User: The target is an anti-anti-sigma factor from Propionibacteriales: MRDVEVVDRGSHEIVVFLRGDIDDAMEHDLRAALREIALLEEINDLDRVVVDARDVTTMGRAGLCFLLNLERYGEGRFEVDLSALSRPALRALERSHWHHLPVEA
The starting minibinder is: SIEEVAEEVREEVERESREIEAIEDEEEKDRAYRRLREKLREKYAEAERILEENPGDARLHRIFREILAFMKRGLGPYLERKAAERAARQ

Predicted starting complex, target first:
Amino acid sequence: MRDVEVVDRGSHEIVVFLRGDIDDAMEHDLRAALREIALLEEINDLDRVVVDARDVTTMGRAGLCFLLNLERYGEGRFEVDLSALSRPALRALERSHWHHLPVEA
Amino acid sequence: SIEEVAEEVREEVERESREIEAIEDEEEKDRAYRRLREKLREKYAEAERILEENPGDARLHRIFREILAFMKRGLGPYLERKAAERAARQ
Repeated sequence: MRDVEVVDRGSHEIVVFLRGDIDDAMEHDLRAALREIALLEEINDLDRVVVDARDVTTMGRAGLCFLLNLERYGEGRFEVDLSALSRPALRALERSHWHHLPVEA
Repeated sequence: SIEEVAEEVREEVERESREIEAIEDEEEKDRAYRRLREKLREKYAEAERILEENPGDARLHRIFREILAFMKRGLGPYLERKAAERAARQ
């Protein structure tokens, strides 16, 4: 299973769901999701983007790039909440030496 | 109604997209996209209020996603240009 879904929750918050094997086959879908987030920011002035990755079984390079691009886009715009990562996703982030993502307590 | 909002967004996007892309002057084109964006922000706020008042209504959620799809068609080129400008500054 490979899935990315952007859901508007109202109150200037959206949730991005990542599910299953987030690998390079999803590159186009992940780029489309980032474009949708950019659209929502342009028309709604977002406060927060929550990444719900509790159902991620594998996080590959494309998934890591998506998270990095989302964090960079969100600088000065909205908060990115990464507290809902699965253990495999968290391990992938740690291996990548991605130091600007918060470490889950 | 949210159906009326969706129809208004569709019509606005269909009418404006070809006209804006035909503009030769890039600065004028950018201004036209910003005007379209402001109209669409008003429609989005209206649709979001309807959805917030009826949060469990699956039909309204589907129509709201259609509204977002129309807005992506209308503003996609503008957003691509803004992303390229940001990348060039870094």
Where do they meet?

Expert: The binder's second and third helices cover a target helix bearing hydrophobic Leu39, Leu40 and Ile43, flanked by acidic Glu36 and Glu42. The target's Asp8, on a strand, and Asp45, in a loop, add more negative charge. Every structure here, like every gain, loss or tie, is computed rather than measured. Each round mutates the binder and is compared with the reference, the best design so far.

User: Round 1 changes arginine 65 to lysine in helix 3. Arg65 has no steady target contact. What happens?

Expert: Predicted binding is about the same, although Lys65 forms a salt bridge with target Glu36. The starting design remains the reference.

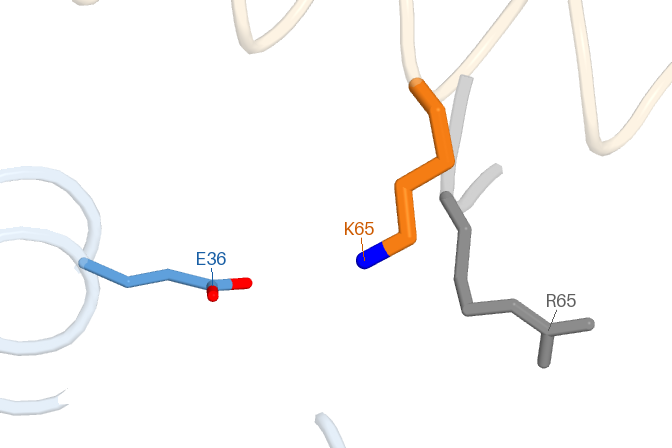
Arginine 65 to lysine near Glu36, with the old side chain gray, the new one orange and target residues blue. These views use one predicted model apiece and draw its polar contacts as dashes; a bond that most other predictions lack is treated as absent in the text.

User: What about glutamate 48 to lysine with lysine 82 to arginine? Glu48 sits near target Asp8, and Lys82 grazes target Glu42.

Expert: The modelled interaction gets much stronger, making this the reference. Lys48 pairs with Asp8 and Arg82 with Glu42. Removing the repulsion between two acids is a likely reason, though neither mutation is isolated.

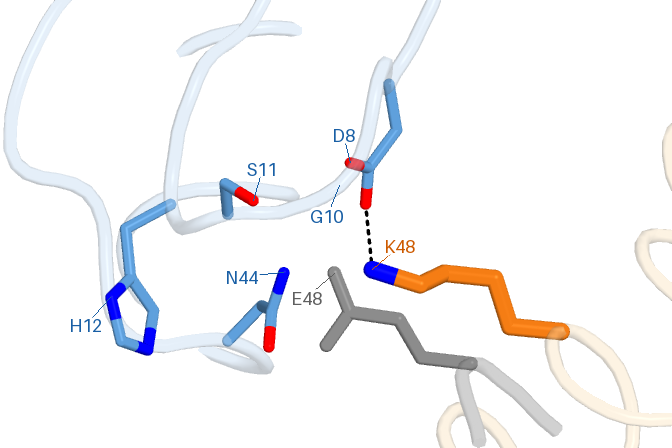
Glutamate 48 to lysine, with target Asp8, Gly10 and Asn44.

User: Next come arginine 82 to lysine and glutamate 85 to arginine. Arg82 pairs with target Glu42, while Glu85 has no steady partner.

Expert: These are expected to help, and both carry forward. Lys82 keeps the salt bridge and Arg85 makes no steady contact. The contacts don't explain the gain, but extra positive charge may suit this acidic surface.

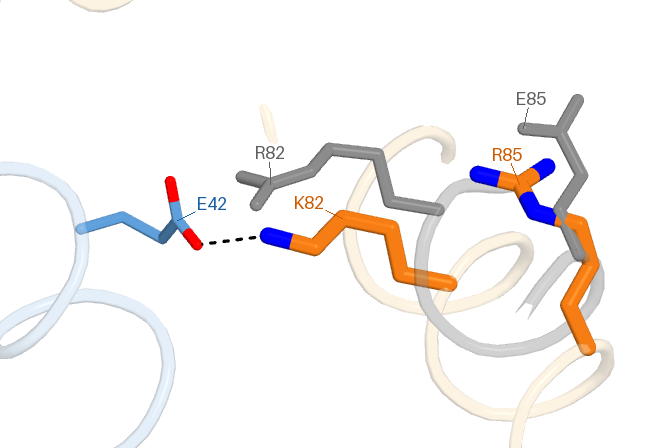
Arginine 82 to lysine and glutamate 85 to arginine, with target Glu42.

User: And leucine 68 to isoleucine with tyrosine 78 to phenylalanine? Leu68 brushes target Glu36, Leu39, Leu40 and Ile43, and Tyr78 brushes Glu42.

Expert: The prediction hardly moves, so the reference stays. Both conservative replacements still touch lightly, with Ile68 no longer reaching Ile43.

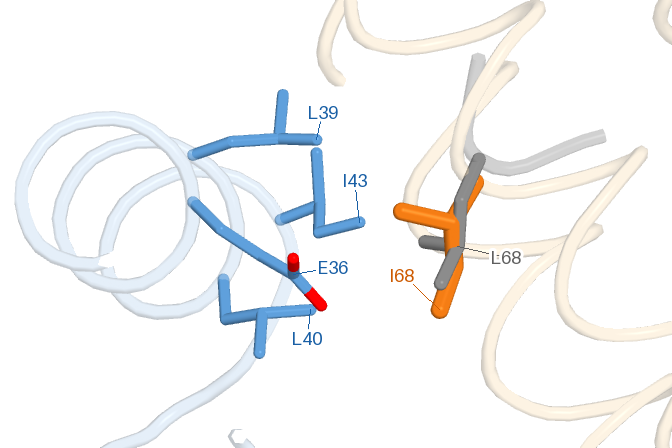
Leucine 68 to isoleucine, with target Glu36, Leu39, Leu40 and Ile43.

User: Round 5 changes arginine 41 to leucine and lysine 48 to isoleucine in helix 2. On the target, Arg41 hydrogen-bonds to Glu42's backbone, contacts Ile43 and Asn44, and pairs with Asp45. Lys48 now lies against Asp8, bonding to its backbone.

Expert: This is predicted to weaken binding greatly, leaving no reliable binding arrangement. Neither hydrophobic side chain can donate the hydrogen bonds being removed, which may be why.

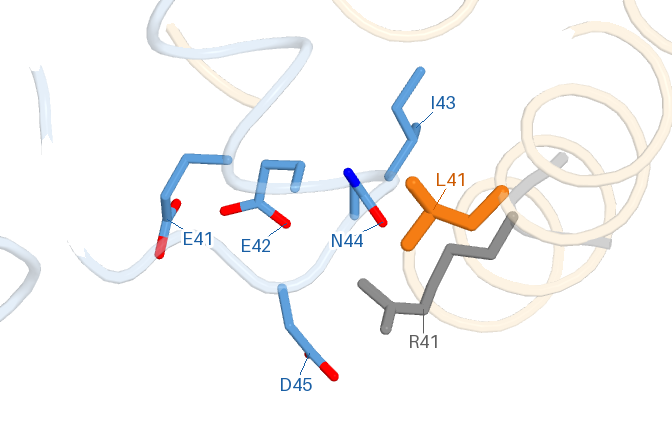
Arginine 41 to leucine, overlaid on the earlier pose, with target Glu42, Ile43 and Asp45.

User: Suppose we make arginine 37 to lysine and arginine 41 to lysine? Arg37 rests against target Glu42 in a salt bridge, and Arg41 spans Glu42 to Asp45.

Expert: That is expected to hurt. Lys37 preserves its contacts, but Lys41 retains only Ile43. The lost polar contacts at 41 suggest that charge alone is insufficient there.

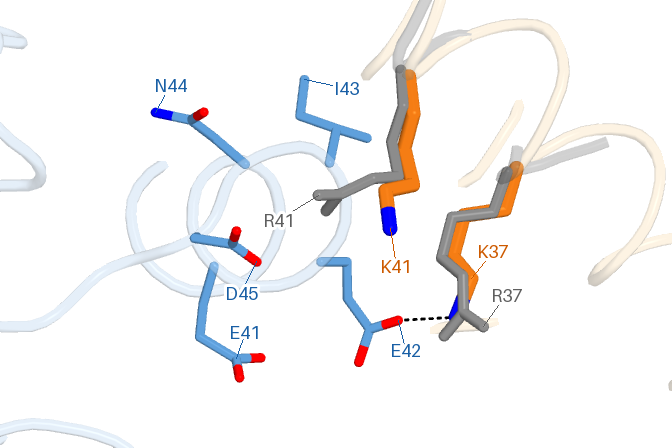
Arginines 37 and 41 to lysine, with target Glu42, Ile43 and Asp45.

User: Round 7 combines arginine 41 to lysine, tyrosine 44 to glutamate, tyrosine 78 to valine and glutamine 90 to serine. Besides Arg41's contacts, Tyr44 hydrogen-bonds to target Asp8 and covers Leu40, Ile43 and Asn44. Tyr78 and Gln90 graze target Glu42 and Arg72, respectively.

Expert: Predicted binding falls sharply, and the binder cannot be placed reliably. Putting an acid in place of a ring beside Asp8 is one plausible cause among four.

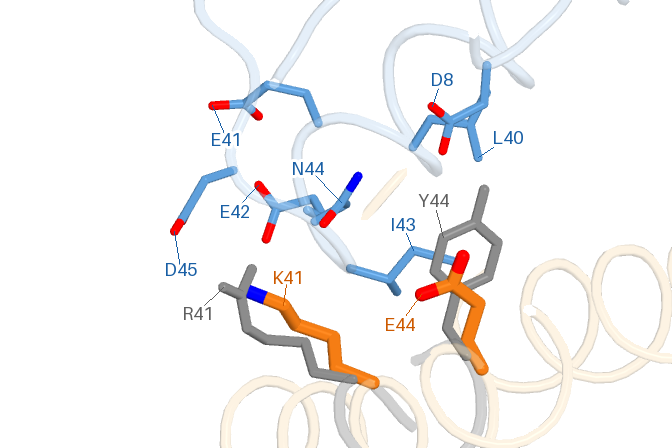
Tyrosine 44 to glutamate and arginine 41 to lysine, overlaid on the earlier pose, with target Asp8, Leu40 and Ile43.

User: How about lysine 48 to tyrosine, arginine 65 to phenylalanine, methionine 71 to glutamine and lysine 72 to glutamate? Lys48 meets target Asp8, and Arg65 has no steady partner. Met71 and Lys72 contact target Leu39, with Lys72 also pairing with Glu36.

Expert: The modelled interaction gets much weaker, with no trustworthy arrangement. Glu72 may repel Glu36, and polar Gln71 may suit Leu39 poorly, but the effects can't be separated.

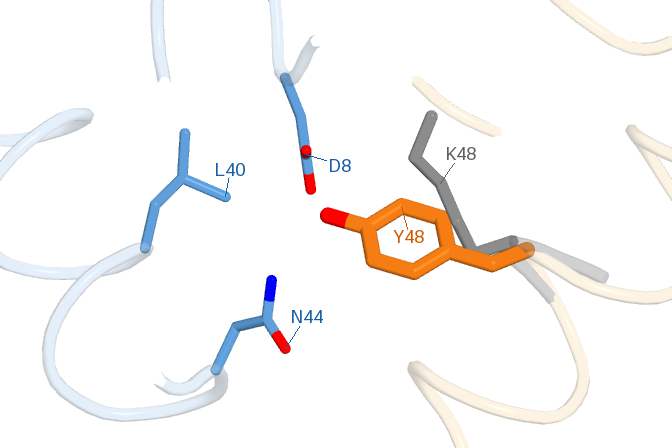
Lysine 48 to tyrosine, overlaid on the earlier pose, with target Asp8, Leu40 and Asn44.

User: Round 9 is tyrosine 44 to tryptophan and leucine 75 to methionine. Tyr44 bonds to target Asp8 and covers Leu40, Ile43 and Asn44. Leu75 sits on target Leu39.

Expert: The pair is expected to hurt considerably. Both keep their packing, but Trp44 loses the Asp8 hydrogen bond, and binder Lys48 stops resting against Asp8. Tyrosine's hydroxyl probably matters, although Met75 may contribute.

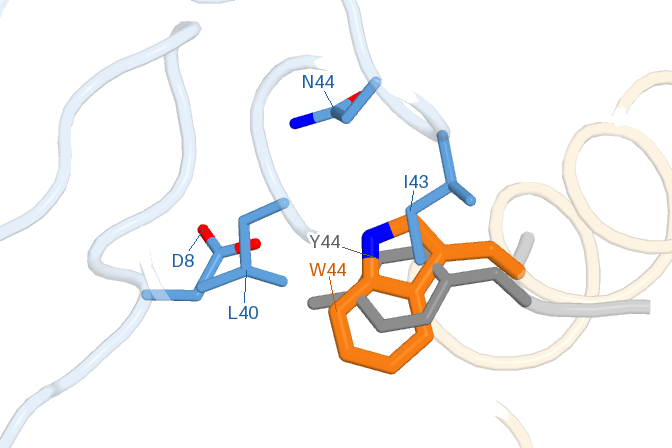
Tyrosine 44 to tryptophan, with target Asp8, Leu40, Ile43 and Asn44.

User: What does leucine 79 to isoleucine do? Leu79 lies against target Ala38, Leu39 and Glu42.

Expert: It is predicted to strengthen binding and joins the reference. Ile79 touches the same residues, while binder Arg86 gains contact with target Arg77. Branching nearer the backbone may give a snugger fit.

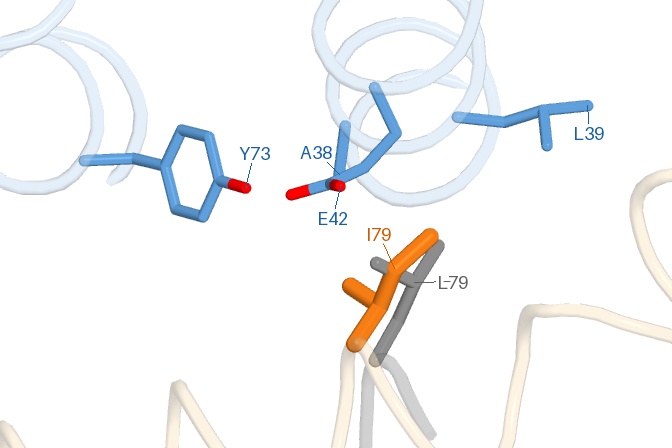
Leucine 79 to isoleucine, with target Ala38, Leu39 and Glu42.

User: Round 11 makes lysine 48 to tyrosine, arginine 65 to lysine, lysine 72 to leucine and arginine 89 to alanine. In this reference, Lys48 bonds to target Asp8's backbone, Arg65 pairs with Glu36, Lys72 skims Glu36 and Leu39, and Arg89 has no steady partner.

Expert: The modelled interaction gets stronger, and all four carry forward. Tyr48 hydrogen-bonds to the target backbone at Asp8 and Gly10. Lys65 keeps Glu36 and reaches Val6's backbone, Leu72 settles against Arg35 and Leu39, and Ala89 makes no steady contact. Added backbone bonds and hydrophobic cover may share the credit. Tyr48 also appeared in round 8, so that loss likely involved its companions.

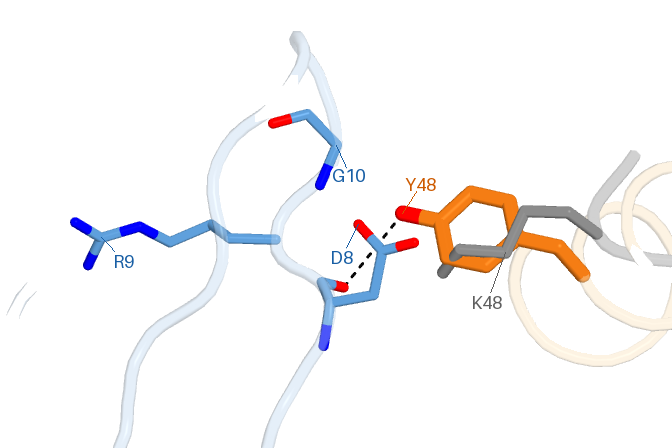
Lysine 48 to tyrosine, with target Asp8, Arg9 and Gly10.

User: And arginine 41 to histidine with arginine 86 to phenylalanine? Arg41 engages target Glu42, Ile43 and Asp45. Arg86 bonds to target Glu75's backbone and lies against the like-charged Arg77.

Expert: Together they are predicted to weaken binding. His41 bonds to Asn44 and Ile43's backbone instead, while Phe86 has no steady contact. Losses at either position could be responsible.

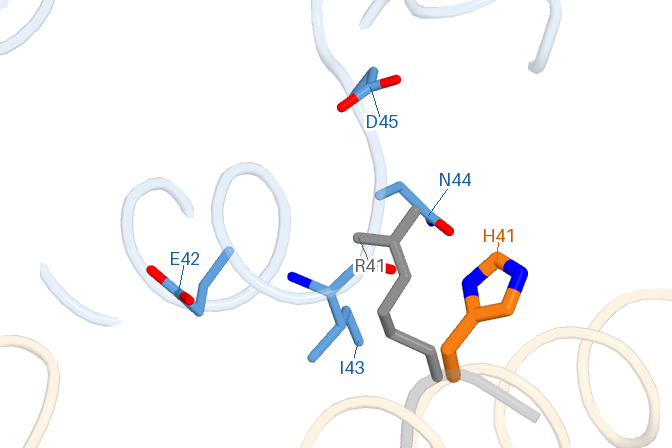
Arginine 41 to histidine, with target Glu42, Ile43, Asn44 and Asp45.

User: Next are arginine 37 to phenylalanine and leucine 75 to serine. Arg37 pairs with target Glu42, and Leu75 covers target Leu39.

Expert: Expect these to hurt badly. Phe37 contacts Glu42 and Ile43 without a salt bridge, small Ser75 scarcely reaches Leu39, and binder Arg41 loses Asp45. Both charge pairing and hydrophobic cover seem to suffer.

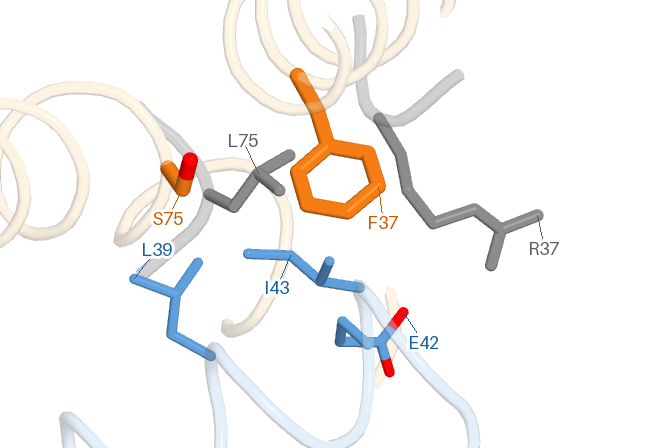
Arginine 37 to phenylalanine and leucine 75 to serine, with target Leu39, Glu42 and Ile43.

User: Round 14 has arginine 41 to glutamine, leucine 68 to valine, isoleucine 79 to histidine and glutamate 80 to tryptophan. On the target, Arg41 engages Glu42, Ile43 and Asp45; Leu68 contacts Glu36, Leu39 and Leu40; Ile79 contacts Ala38, Leu39 and Glu42; and Glu80 grazes Arg35.

Expert: Modelled binding is far weaker, and no dependable placement emerges. Disturbed packing around Leu39 is a possible explanation.

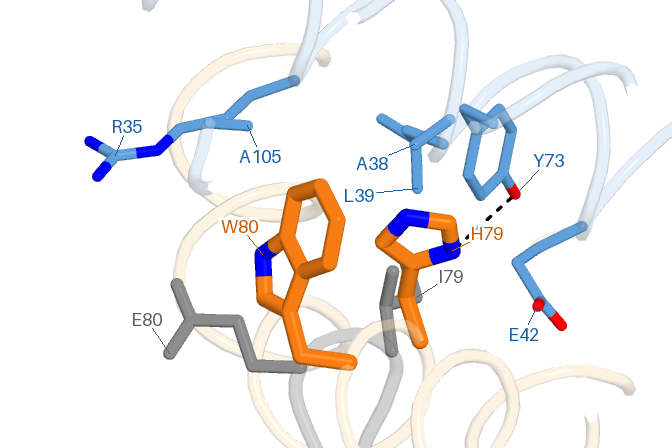
Isoleucine 79 to histidine and glutamate 80 to tryptophan, with target Arg35, Ala38, Leu39 and Glu42.

User: What about leucine 72 to isoleucine? Leu72 rests on target Arg35 and Leu39.

Expert: The expected effect is neutral, so Leu72 stays. Ile72 keeps both contacts and adds Glu36, while binder Arg41 loses Asp45. Either branched side chain seems to fit.

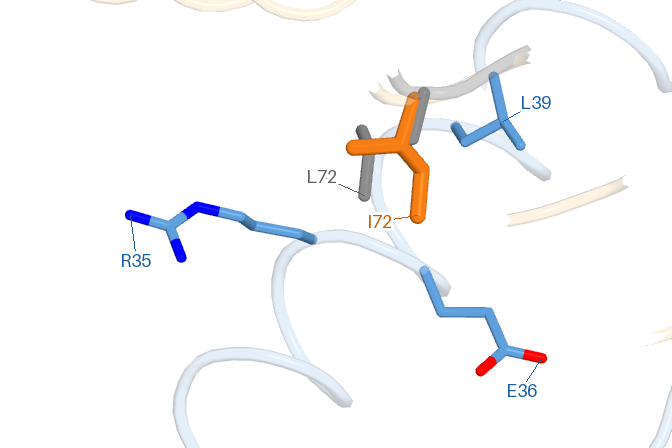
Leucine 72 to isoleucine, with target Arg35, Glu36 and Leu39.

User: Round 16 tries arginine 41 to tryptophan, methionine 71 to tryptophan, isoleucine 79 to glycine and arginine 86 to methionine. Arg41 engages target Glu42, Ile43 and Asp45, Met71 and Ile79 share Leu39, and Arg86 meets Glu75 and Arg77.

Expert: A large weakening is predicted, without a credible arrangement. The bulky rings may crowd the interface, while glycine removes packing and can destabilize a helix.

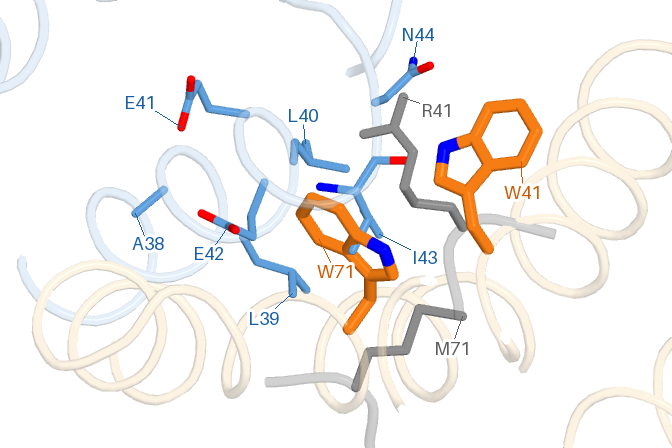
Arginine 41 and methionine 71 to tryptophan, overlaid on the earlier pose, with target Leu39, Glu42 and Ile43.

User: And arginine 41 to leucine with glutamate 80 to glutamine? Arg41 has polar links to target Glu42 and Asp45 and touches Ile43. Glu80 brushes Arg35.

Expert: The modelled interaction gets weaker. Leu41 keeps only Ile43, Gln80 has no steady contact, and binder Tyr44 loses Asn44. The missing polar links at 41 are the likelier cause.

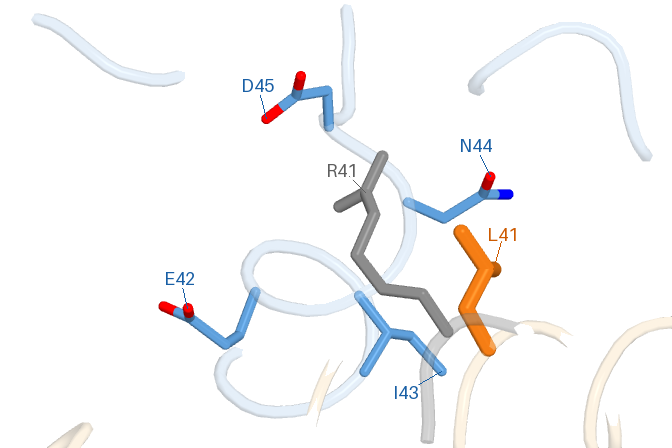
Arginine 41 to leucine, with target Glu42, Ile43 and Asp45.

User: How does leucine 68 to tyrosine fare? Leu68 fits against target Glu36, Leu39 and Leu40.

Expert: It is expected to hurt greatly. Tyr68 keeps Glu36 and Leu40 but loses Leu39. Since isoleucine was tolerated earlier, the ring is probably too bulky here.

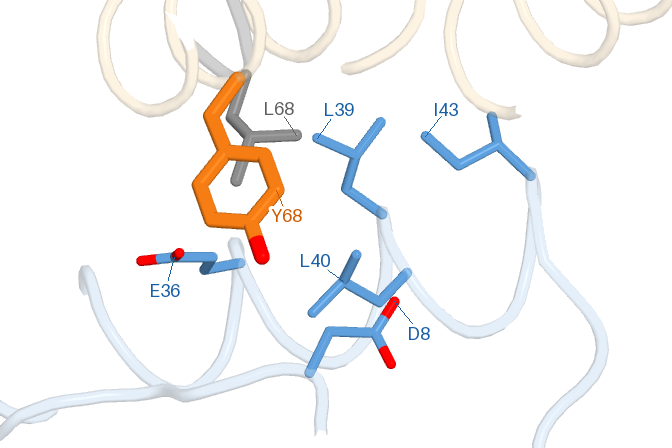
Leucine 68 to tyrosine, with target Glu36, Leu39 and Leu40.

User: And arginine 41 to glutamine alone? Arg41 bonds to target Glu42's backbone, touches Ile43 and pairs with Asp45.

Expert: Predicted binding is essentially unchanged, and the reference keeps Arg41. Gln41 touches Ile43 and bonds to its backbone. The Asp45 salt bridge therefore looks dispensable, and round 14's loss probably involved the other mutations.

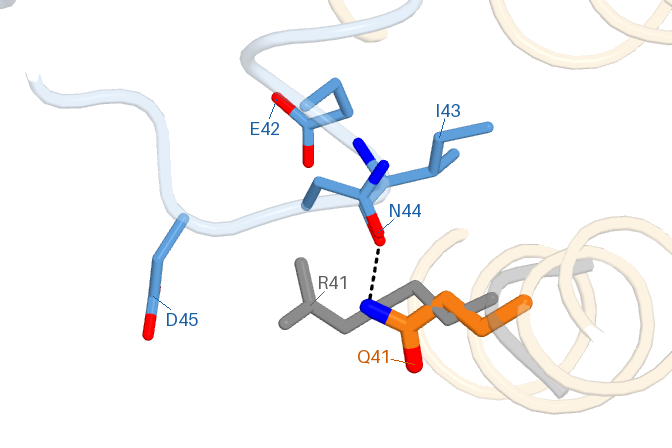
Arginine 41 to glutamine, with target Glu42, Ile43 and Asp45.

User: Which design is best overall, and what does this target want?

Expert: The best is the reference from round 11: SIEEVAEEVREEVERESREIEAIEDEEEKDRAYRRLREKLREKYAEAYRILEENPGDARLHRIFKEILAFMLRGLGPYIERKAARRAAAQ

It differs from the start by Tyr48, Lys65, Leu72, Ile79, Arg85 and Ala89. Its predicted binding is much stronger, with a confidently modelled interface.

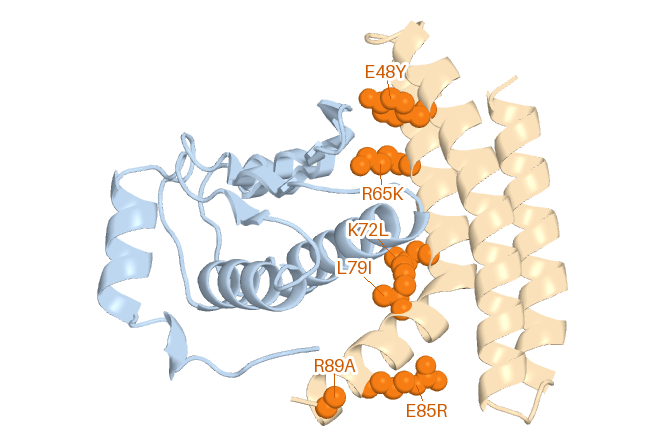
The final complex, target pale blue and binder pale orange, with side chains that differ from the start as orange spheres.

The predictions favor medium-sized hydrophobic side chains around target Leu39, supplied by binder Leu68, Met71, Leu72, Leu75 and Ile79. Around these, they favor positive charges at binder 37 and 82 for target Glu42, and at 65 for Glu36. Binder Tyr44 and Tyr48 offer rings and hydrogen bonds near target Asp8, while position 41 suits arginine or glutamine, which both touch Ile43 and bond to the target backbone.

They disfavor tyrosine at binder 68. With less certainty, because these mutations came in groups, they also argue against acids facing target Asp8 or Glu36, hydrophobic replacements at binder 37 or 41, losing Tyr44's hydroxyl, and small or polar side chains over target Leu39.